User: Which surface of the stress-response A/B barrel domain-containing protein does this antibody Fv cover?

Target: MIKHIVMWKLKEQAEGADRATNAREMKRRLDECATVVPGILTFEVTLAQPDLEATYDVVLYSEFADRAALEGYIKHPTHQAVVPFIGAIREGRQCMDYEV

Starting design: VH: QVQLVQSGAEVKKPGASVKVSCKAFGYTFTYGAIHWVRQAPGQGLEWVGWIAPKSGYTNYAQKFQGRVTMTRDTSISTAYMELSRLRSDDTAVYYCARAWAVDENGNSKDYWGQGTMVTVSS VL: DIQMTQSPSSVSASVGDRVTIACRASQSIIDYLNWYQQRPGKAPQLLIYAANKLQSGVPSRFSGSGSGTDFTLTINSLQPEDFATYYCQQYYSPPATFGGGTKLEIK

Here is the predicted structure of the unmutated complex.
């Protein structure tokens, strides 16, 4: 099982919208990826919550059955269609993949 | 053991609705998508749609858009498929399936429910 | 929708034979292709994903090949339990369409 954890820091303004609007749109688009390949075990996109400490704006917590499932997700056309939007609105990205 | 158990056979009139249940055992229900596939008697497989149990996100085949609703209740590890405005060509076995669940030996494989026969007759 | 065309629709073969089943997509699906086996009266089971990767527990006599639009399932040295209907399925773009199936019968 592969855990795929990504955190993004968003620009204050990008793509004609503020950070909060872009975070919601990013979540909407990423949620469309939750079922794109059979081997996605968990797929959770969460926005920073005002009552909890968050140094990033958006987190993806995901789990994949194996490395082939993770690779299939990354290369899947639905995911690839979101990549340019994320690239335009983010100012930072941190990622950690690990096998359990 | 990982298992998907579906509700029993149903007989419906044209124009009615049917709601088929799929209860999951032996794994964390919010892991992996539940997909629905049907098979008319003597025919091939037809994909109906997916539901992601954690988020509730759904994706339906265009043919069923507006007539199918997939839901889940995570508190009882159960997925549902409701098909409305039934017609005779909706007569089929309806399967739920989990594409990938890890068994006690670390093997990933698909698991299918036993199927639910839905008969639509006038 | 992406249409999946299987050929042949049925094939008769003997135990020990090699069988090849073809699947063609109406547009490129890269390698986002599954193969399923369905025995009579049973639910389908996944054999191959990503065009050529064997699912856990599937015998090595099964293999998949191809990419883009043309795909092949090969069964080497058929066994009695292999007589079933085989379906390809694309998962490149919704809806995740199946091929029409290939029924493999004992000769």
């Amino acid at each position: 099982m592969i855990k795929h954890i990504v955190m993004w820091k968003l620009k204050e303004q990008a793509e004609g919208a503020d950070r909060a609007t872009n975070a919601r749109e990013m979540k909407r688009r990423l949620d469309e990826c939750a079922t794109v390949v059979p081997g996605i075990l968990t797929f959770e996109v969460t926005l920073a919550q005002p009552d909890l400490e968050a140094t990033y704006d958006v987190v993806l917590y995901s789990e994949f059955a194996d490395r082939a499932a993770l690779e299939g997700y990354i290369k899947h056309p639905t995911h690839q269609a979101v990549v340019p939007f994320i690239g335009a609105i983010r100012e930072g990205r941190q990622c950690m993949d690990y096998e359990v | 053991q990982v298992q998907l158990v579906q509700s029993g056979a149903e007989v419906k009139k044209p124009g009615a609705s049917v709601k088929v249940s799929c209860k999951a055992f032996g794994y964390t229900f919010t892991y992996g998508a539940i997909h629905w596939v049907r098979q008319a008697p003597g025919q091939g497989l037809e994909w109906v749609g997916w539901i992601a149990p954690k988020s509730g996100y759904t994706n339906y085949a265009q043919k069923f858009q507006g007539r199918v609703t997939m839901t889940r209740d995570t508190s009882i590890s159960t997925a549902y498929m409701e098909l409305s405005r039934l017609r005779s060509d909706d007569t089929a076995v309806y399967y739920c399936a989990r594409a990938w669940a890890v068994d006690e030996n670390g093997n990933s494989k698909d698991y299918w429910g036993q199927g639910t026969m839905v008969t639509v007759s006038s | 929708d992406i249409q999946m065309t299987q050929s042949p629709s049925s094939v008769s073969a003997s135990v020990g034979d090699r069988v090849t089943i073809a699947c063609r997509a109406s547009q490129s699906i890269i390698d986002y292709l599954n193969w399923y086996q369905q025995r009579p009266g049973k639910a389908p089971q996944l054999l191959i994903y990503a065009a050529n990767k064997l699912q856990s527990g599937v015998p090595s006599r099964f293999s998949g090949s191809g990419s883009g639009t043309d795909f092949t399932l090969t069964i080497n040295s058929l066994q009695p339990e292999d007589f079933a209907t085989y379906y390809c399925q694309q998962y490149y773009s919704p809806p995740a369409t199946f091929g029409g199936g290939t029924k493999l019968e004992i000769k």

Model: It covers the end of a helix, the loop and strand that follow, and a neighbouring helical stretch. Structures and effects on binding alike come from computed predictions of the interface, and none is measured. Numbering runs sequentially along each chain, without an antibody scheme.

VH meets the target's helix at D31 and E32, its loop from T35 to G39, and its strand at L41 and E44. VL shares that loop at target V37 and P38 and reaches across to target H76 and P77.

User: What does VH A52L do in CDR-H2?

Model: It is predicted to be damaging. The alanine only grazes target A34 and T35, and with leucine the model cannot place the antibody reliably. A branched side chain may fit poorly here, but that is an inference. The starting design remains the incumbent, the best so far.

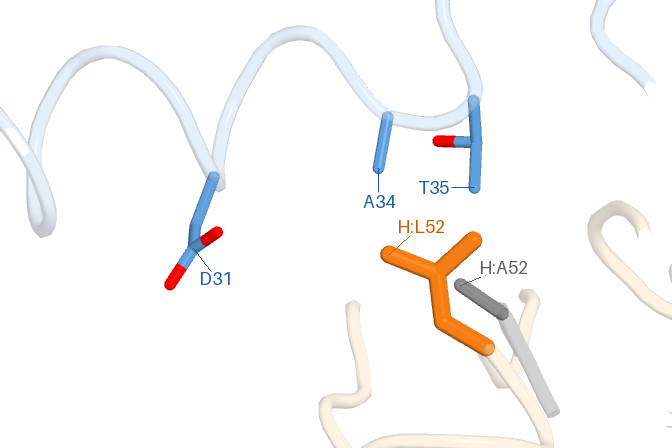
VH A52L is overlaid on the earlier pose, with the old side chain gray, the new one orange and target D31, A34 and T35 blue. Dashes in these pictures mark polar contacts in a single prediction; some don't hold up in repeat predictions, and the text doesn't count them.

User: What about VH Y31L/Y57G?

Model: This mutant is less likely to bind, by the model, and is dropped. VH Y31 in CDR-H1 brushes target L41, T42 and E63, while VH Y57 in CDR-H2 rests on target D31 and E32. Without both rings no dependable pose emerges, and neither substitution can be singled out.

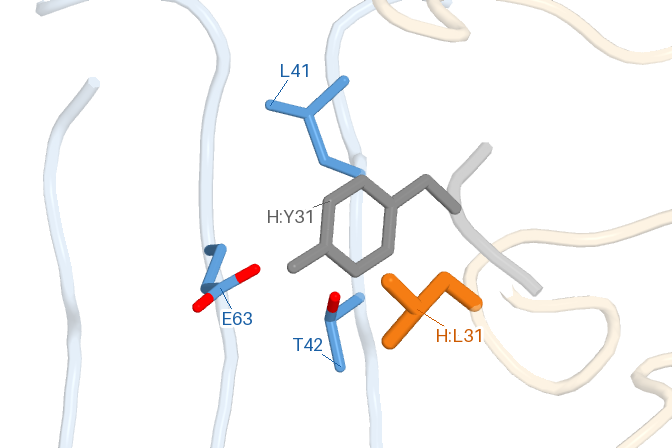
VH Y31L is shown beside target L41, T42 and E63.

User: How does VH A52H/S108I fare?

Model: It is predicted to bind far more tightly and becomes the incumbent. Two small residues with marginal contacts give way to larger ones: VH H52 packs against target A34, and VH I108 in CDR-H3 against target P38, where the serine only skimmed target A65.

The pose shifts too. VH H35 gains a hydrogen bond to target T35, and VH W50 and Y57 reach target E32 and R28 respectively, while VH A99 and W100 give up some packing. Better surface coverage plausibly helps, but the credit belongs to the pair.

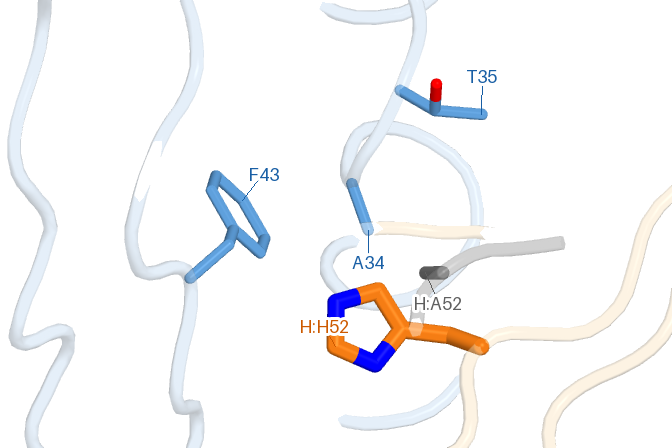
VH A52H appears with target A34, T35 and F43.

User: On that background, what does VH S55F do?

Model: It is predicted to be severely damaging. This CDR-H2 serine lies at the edge of target K27 and D31, and the mutant has no trustworthy placement. A bulky nonpolar ring probably suits that charged spot poorly, so the serine stays.

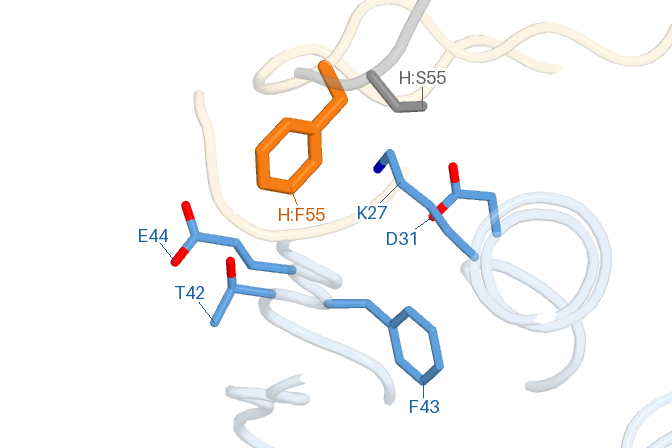
VH S55F is drawn with target K27, D31 and T42 to E44.

User: And VH S55D?

Model: That mutant is predicted to bind more weakly and is set aside. Aspartate turns the serine's light contact into a salt bridge with target K27, but also brings its negative charge close to target D31. VH H52 loses its packing on target A34 as well. These costs seem to outweigh the new bridge.

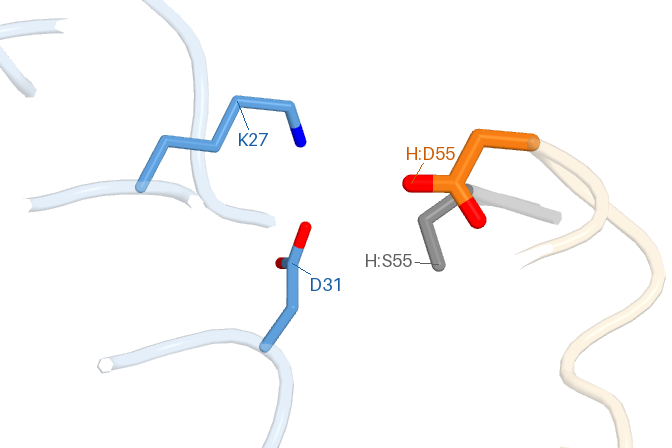
VH S55D sits beside target K27 and D31.

User: What happens with VH W50S/VL Y92I?

Model: By the model, it is much less likely to bind, so the incumbent stands. VH W50 in CDR-H2 covers target E32, A34 and T35. VL Y92 in CDR-L3 lies against target P77 and hydrogen-bonds through its backbone to target H76. The mutant's pose is uncertain, and losing either broad aromatic face could be responsible.

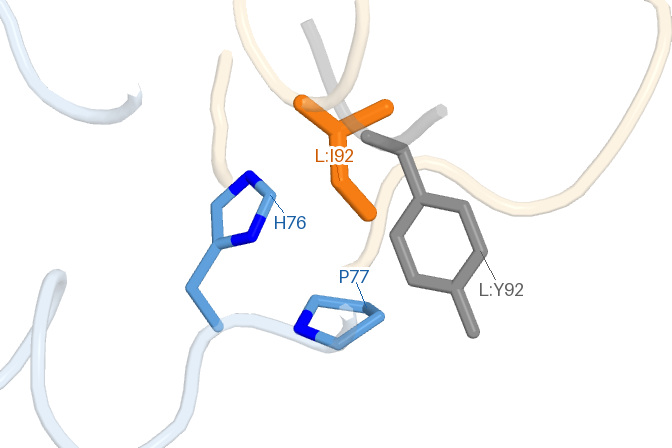
VL Y92I is shown with target H76 and P77.

User: What is the prediction for VH H52Y/G106M?

Model: The pair is predicted to be advantageous and is carried forward. VH Y52 keeps the histidine's contact with target A34, and also packs against target F43 and hydrogen-bonds to its backbone. In CDR-H3, VH M106 reaches target M1, whereas glycine only grazed target A65. VH Y57 and N59 gain hydrogen bonds to target E32.

Tyrosine's length and hydroxyl appear well suited to reaching the strand, though its share cannot be separated from methionine's.

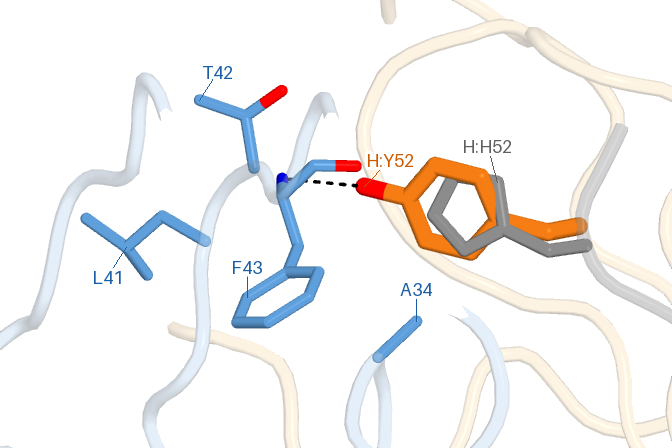
VH H52Y appears beside target A34, L41, T42 and F43.

User: How about VH Y57I/V102T?

Model: It is predicted to bind far more weakly and is not kept. VH Y57 lies on target D31 and E32 and hydrogen-bonds to the latter, while VH V102 in CDR-H3 touches target L41. The model finds no convincing arrangement for the mutant. Removing the ring, or setting a hydroxyl against leucine, might explain that.

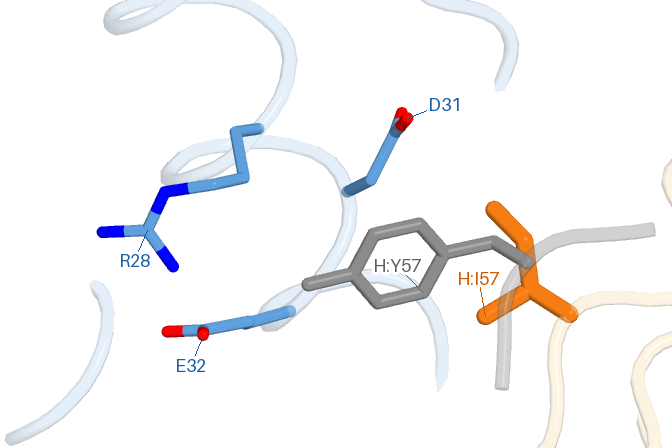
VH Y57I is drawn with target R28, D31 and E32.

User: What does VL Y32N do in CDR-L1?

Model: It is predicted to be highly damaging, so tyrosine stays. The tyrosine packs against target V37 and H76 and hydrogen-bonds to the backbone of target G72 and H76. Asparagine scarcely reaches target H76 and P77, and VH N59 loses its bond to target E32. Asparagine can form hydrogen bonds, but it seems too short to replace these.

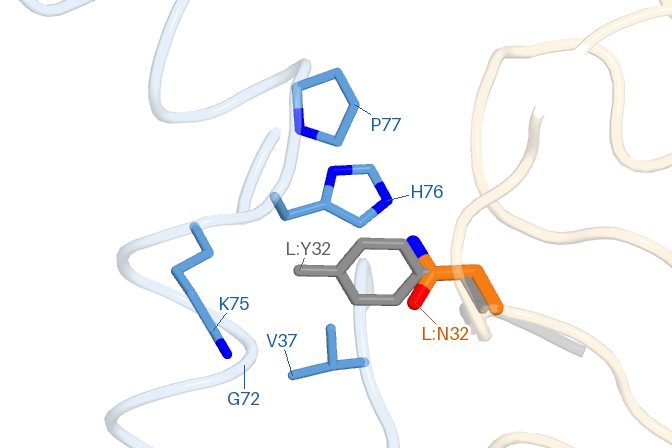
VL Y32N is shown among target V37, G72, K75, H76 and P77.

User: And VL Y91W in CDR-L3?

Model: This mutant is less likely to bind, by the model, and the incumbent holds. Tryptophan keeps the tyrosine's packing on target V37 and P38 and its backbone bond to target H76, and adds packing on target V36 and H76. However, VL Y32 trades target V37 for P77, and VH N59 loses its bond to target E32. The larger ring may gain contacts at its neighbour's expense.

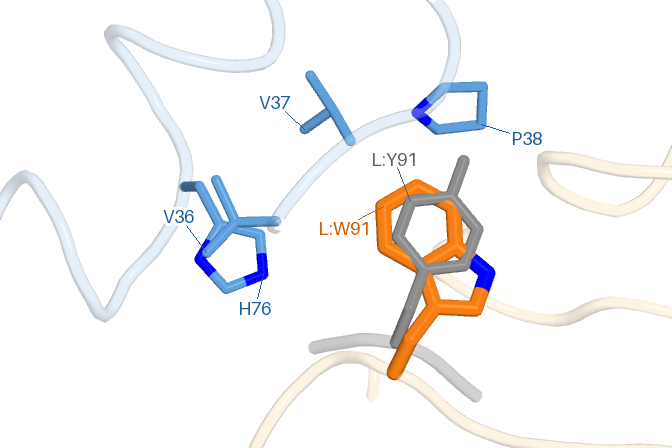
VL Y91W appears with target V36, V37, P38 and H76.

User: What comes of VH Y52L/W100N?

Model: Binding is predicted to be much weaker, and the pair is dropped. VH Y52 spans target A34 and F43, while VH W100 in CDR-H3 lies along target V36, V37 and P38, with a main-chain hydrogen bond to target G39. The mutant cannot be placed with confidence, plausibly because both substitutions remove large packing surfaces.

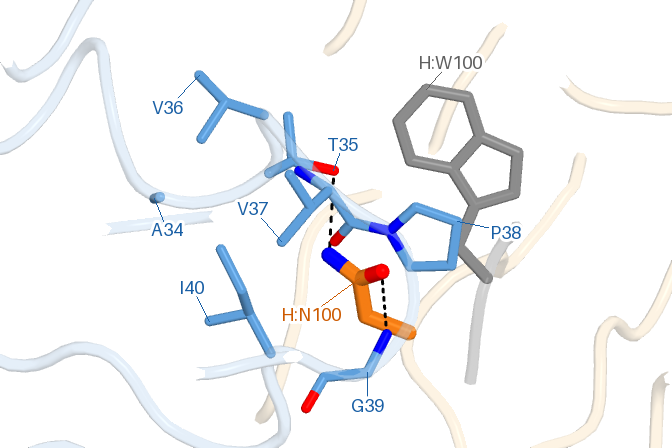
VH W100N is drawn beside target A34 to I40.

User: What about VH Y57F?

Model: It is predicted to bind more tightly and becomes the incumbent. Phenylalanine gives up the tyrosine's hydrogen bond to target E32, keeps the packing on target D31 and E32, and adds target R28. VH N59 also loses its bond to target E32, while VH W100 gains contact with target T35.

This single substitution shows the hydroxyl is dispensable in the model. Exposed hydrogen bonds compete with water, so the ring's fit along the helix may matter more.

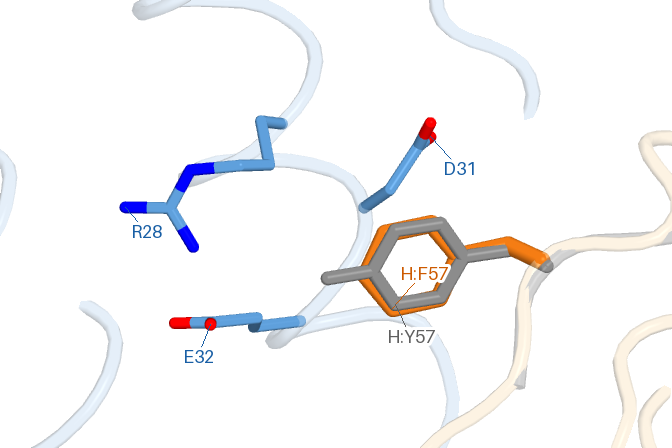
VH Y57F is shown with target R28, D31 and E32.

User: How does VH Y31H/Y52K compare?

Model: It is predicted to be damaging and is left behind. VH Y31 rests on target T42, but histidine finds no stable contact. VH K52 preserves the bond to the backbone of target F43 without the ring's packing on target A34 and F43. VH G32 also loses its main-chain bond to target L41, although VH V102 gains target G39 and A65. Together, the substitutions appear to loosen the hold on the strand.

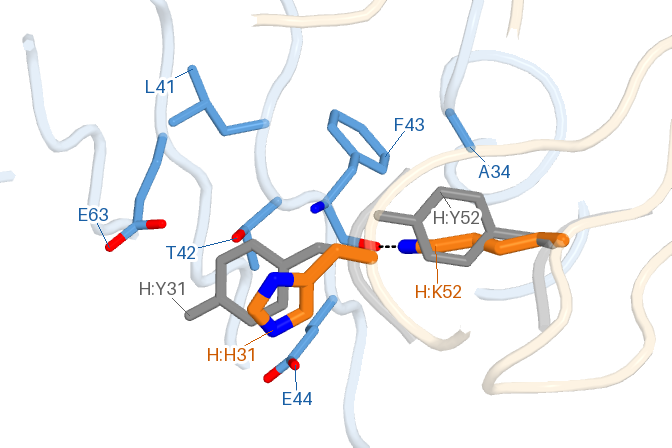
VH Y31H/Y52K appears with target A34, L41 to E44, and E63.

User: And VH K54I/V102L?

Model: The model makes this mutant far less likely to bind, so neither substitution is kept. VH K54 in CDR-H2 packs against target E44 and forms a salt bridge with it, whereas isoleucine is uncharged and hardly meets it. VH L102 touches target L41 as valine does. Elsewhere, VH W50 loses target E32, and VH W100 loses target T35 and V36. The missing bridge is a likely cause, but the larger leucine could contribute.

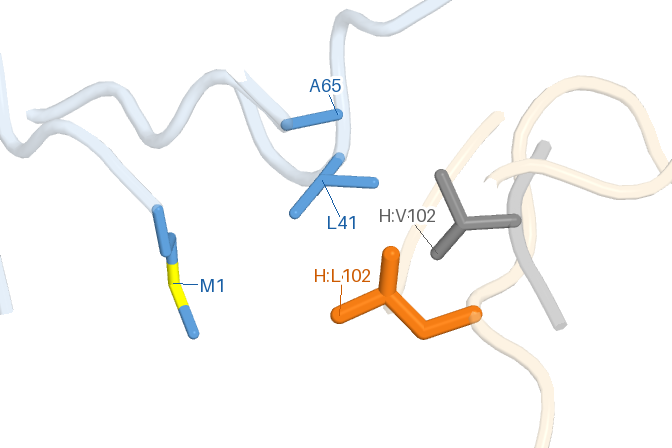
VH V102L is drawn with target M1, L41 and A65.

User: What does VH Y52L/F57N do?

Model: It is predicted to bind much more weakly, leaving the incumbent in place. VH L52 only skims target A34 and F43 and lacks tyrosine's hydrogen bond. VH N57 bonds to target D31 but gives up the ring's packing along the helix. VH Y31 loses target T42, and VH A33 and H35 lose target T35. New contacts from VH K54, S55 and V102 apparently cannot compensate.

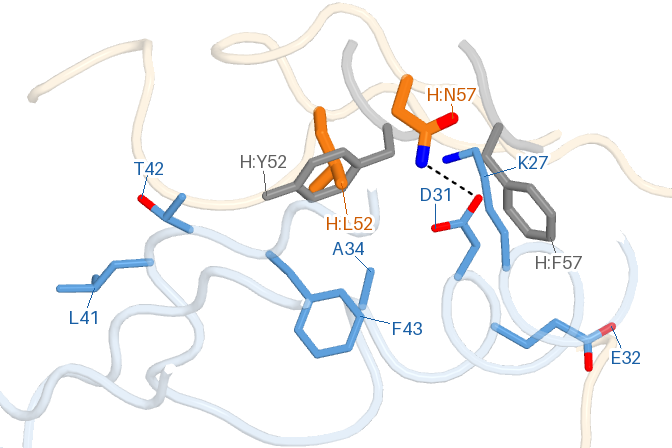
VH Y52L/F57N is shown with target residues including D31, E32, A34 and F43.

User: What about VH F57T/W100N?

Model: This pair is predicted to be strongly damaging and is discarded. VH T57 retains target D31 but misses target R28 and E32. VH N100 hydrogen-bonds to target T35 and touches target T35 and I40, abandoning tryptophan's coverage of target V36 to P38 and its bond to target G39. VH M106 also loses target L41. Small polar residues seem poor replacements for rings on these surfaces, though their separate effects are unknown.

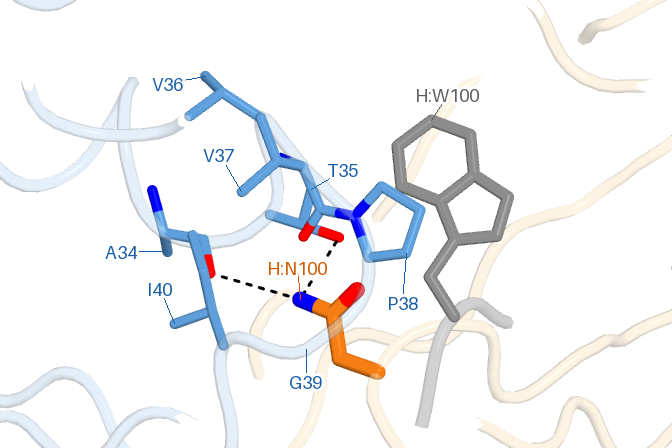
VH W100N appears alongside target A34 to I40.

User: How does VH G32D/A33M fare in CDR-H1?

Model: It is far less likely to bind, by the model, and is not adopted. VH G32 bonds backbone to backbone with target L41, and VH A33 sits against target T35. So close an approach probably leaves little room for larger side chains, but the mutant yields no reliable pose to confirm this.

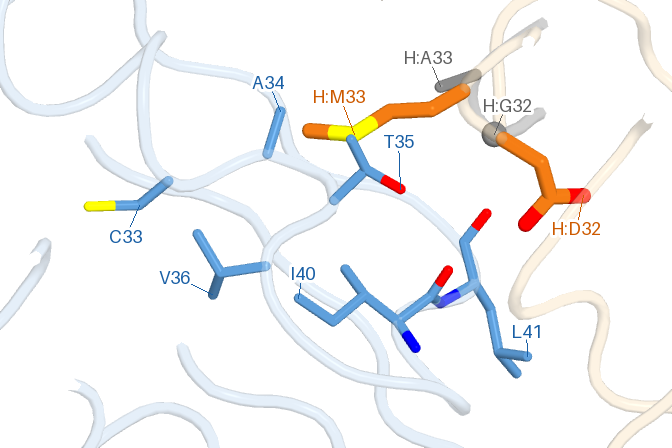
VH G32D/A33M is overlaid on the earlier pose beside target C33 to V36, I40 and L41.

User: And VH G32E/F57Y?

Model: It is predicted to be very damaging, and the incumbent stays. VH G32 bonds to target L41 and VH F57 covers target R28, D31 and E32, but the mutant's placement is unresolved. Tyrosine at VH 57 is already predicted to be less favorable, yet it allows a defined pose in earlier designs. That casts suspicion on the glutamate without isolating it.

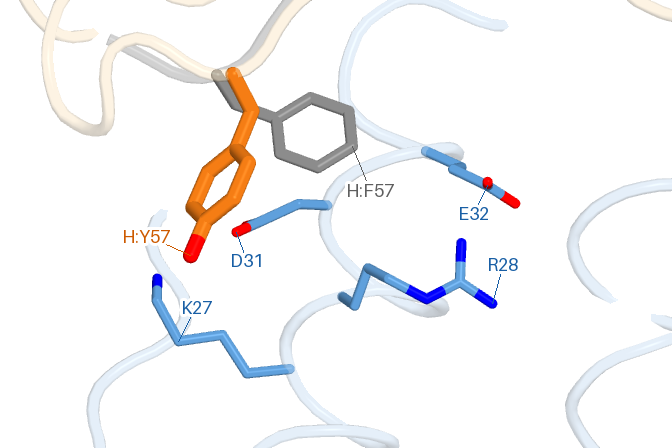
VH F57Y is overlaid on the earlier pose beside target K27, R28, D31 and E32.

User: Which design ranks highest overall?

Model: It is the starting design with VH A52Y/Y57F/G106M/S108I. Its interface is modelled with confidence, and it is predicted to bind far more tightly than the start.

Final design: VH: QVQLVQSGAEVKKPGASVKVSCKAFGYTFTYGAIHWVRQAPGQGLEWVGWIYPKSGFTNYAQKFQGRVTMTRDTSISTAYMELSRLRSDDTAVYYCARAWAVDENMNIKDYWGQGTMVTVSS VL: DIQMTQSPSSVSASVGDRVTIACRASQSIIDYLNWYQQRPGKAPQLLIYAANKLQSGVPSRFSGSGSGTDFTLTINSLQPEDFATYYCQQYYSPPATFGGGTKLEIK

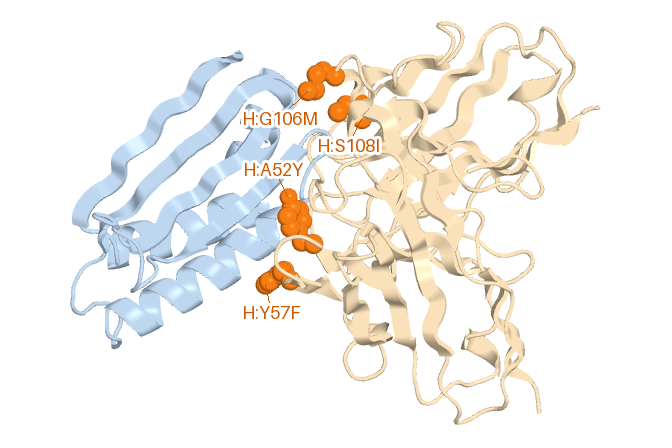
The whole final complex shows the target in pale blue, the binder in pale orange and the side chains that differ from the start as orange spheres.

User: What does this target want from a binder?

Model: The predictions favor broad aromatic packing anchored by hydrogen bonds to the target's backbone. Along the target's helix and strand, they favor tryptophan at VH 50, phenylalanine at VH 57, and tyrosine at VH 52 reaching target F43. VH Y31 covers target T42, and VH K54 supplies a positive charge opposite target E44.

The target's largely nonpolar T35 to P38 loop suits VH W100, VH I108 and VL Y91, with VH V102 and M106 against nearby target L41. VL Y32 and Y92 hold the region around target H76. Support is most direct for VH F57, VL Y32, VL Y91 and serine at VH 55, since the other preferences rest largely on paired substitutions.

The predictions argue against enlarging VH G32 and A33, putting a bulky ring or negative charge at VH 55, or exchanging interface rings for smaller side chains. They favor an added contact or salt bridge only when the surrounding fit is good enough to support it.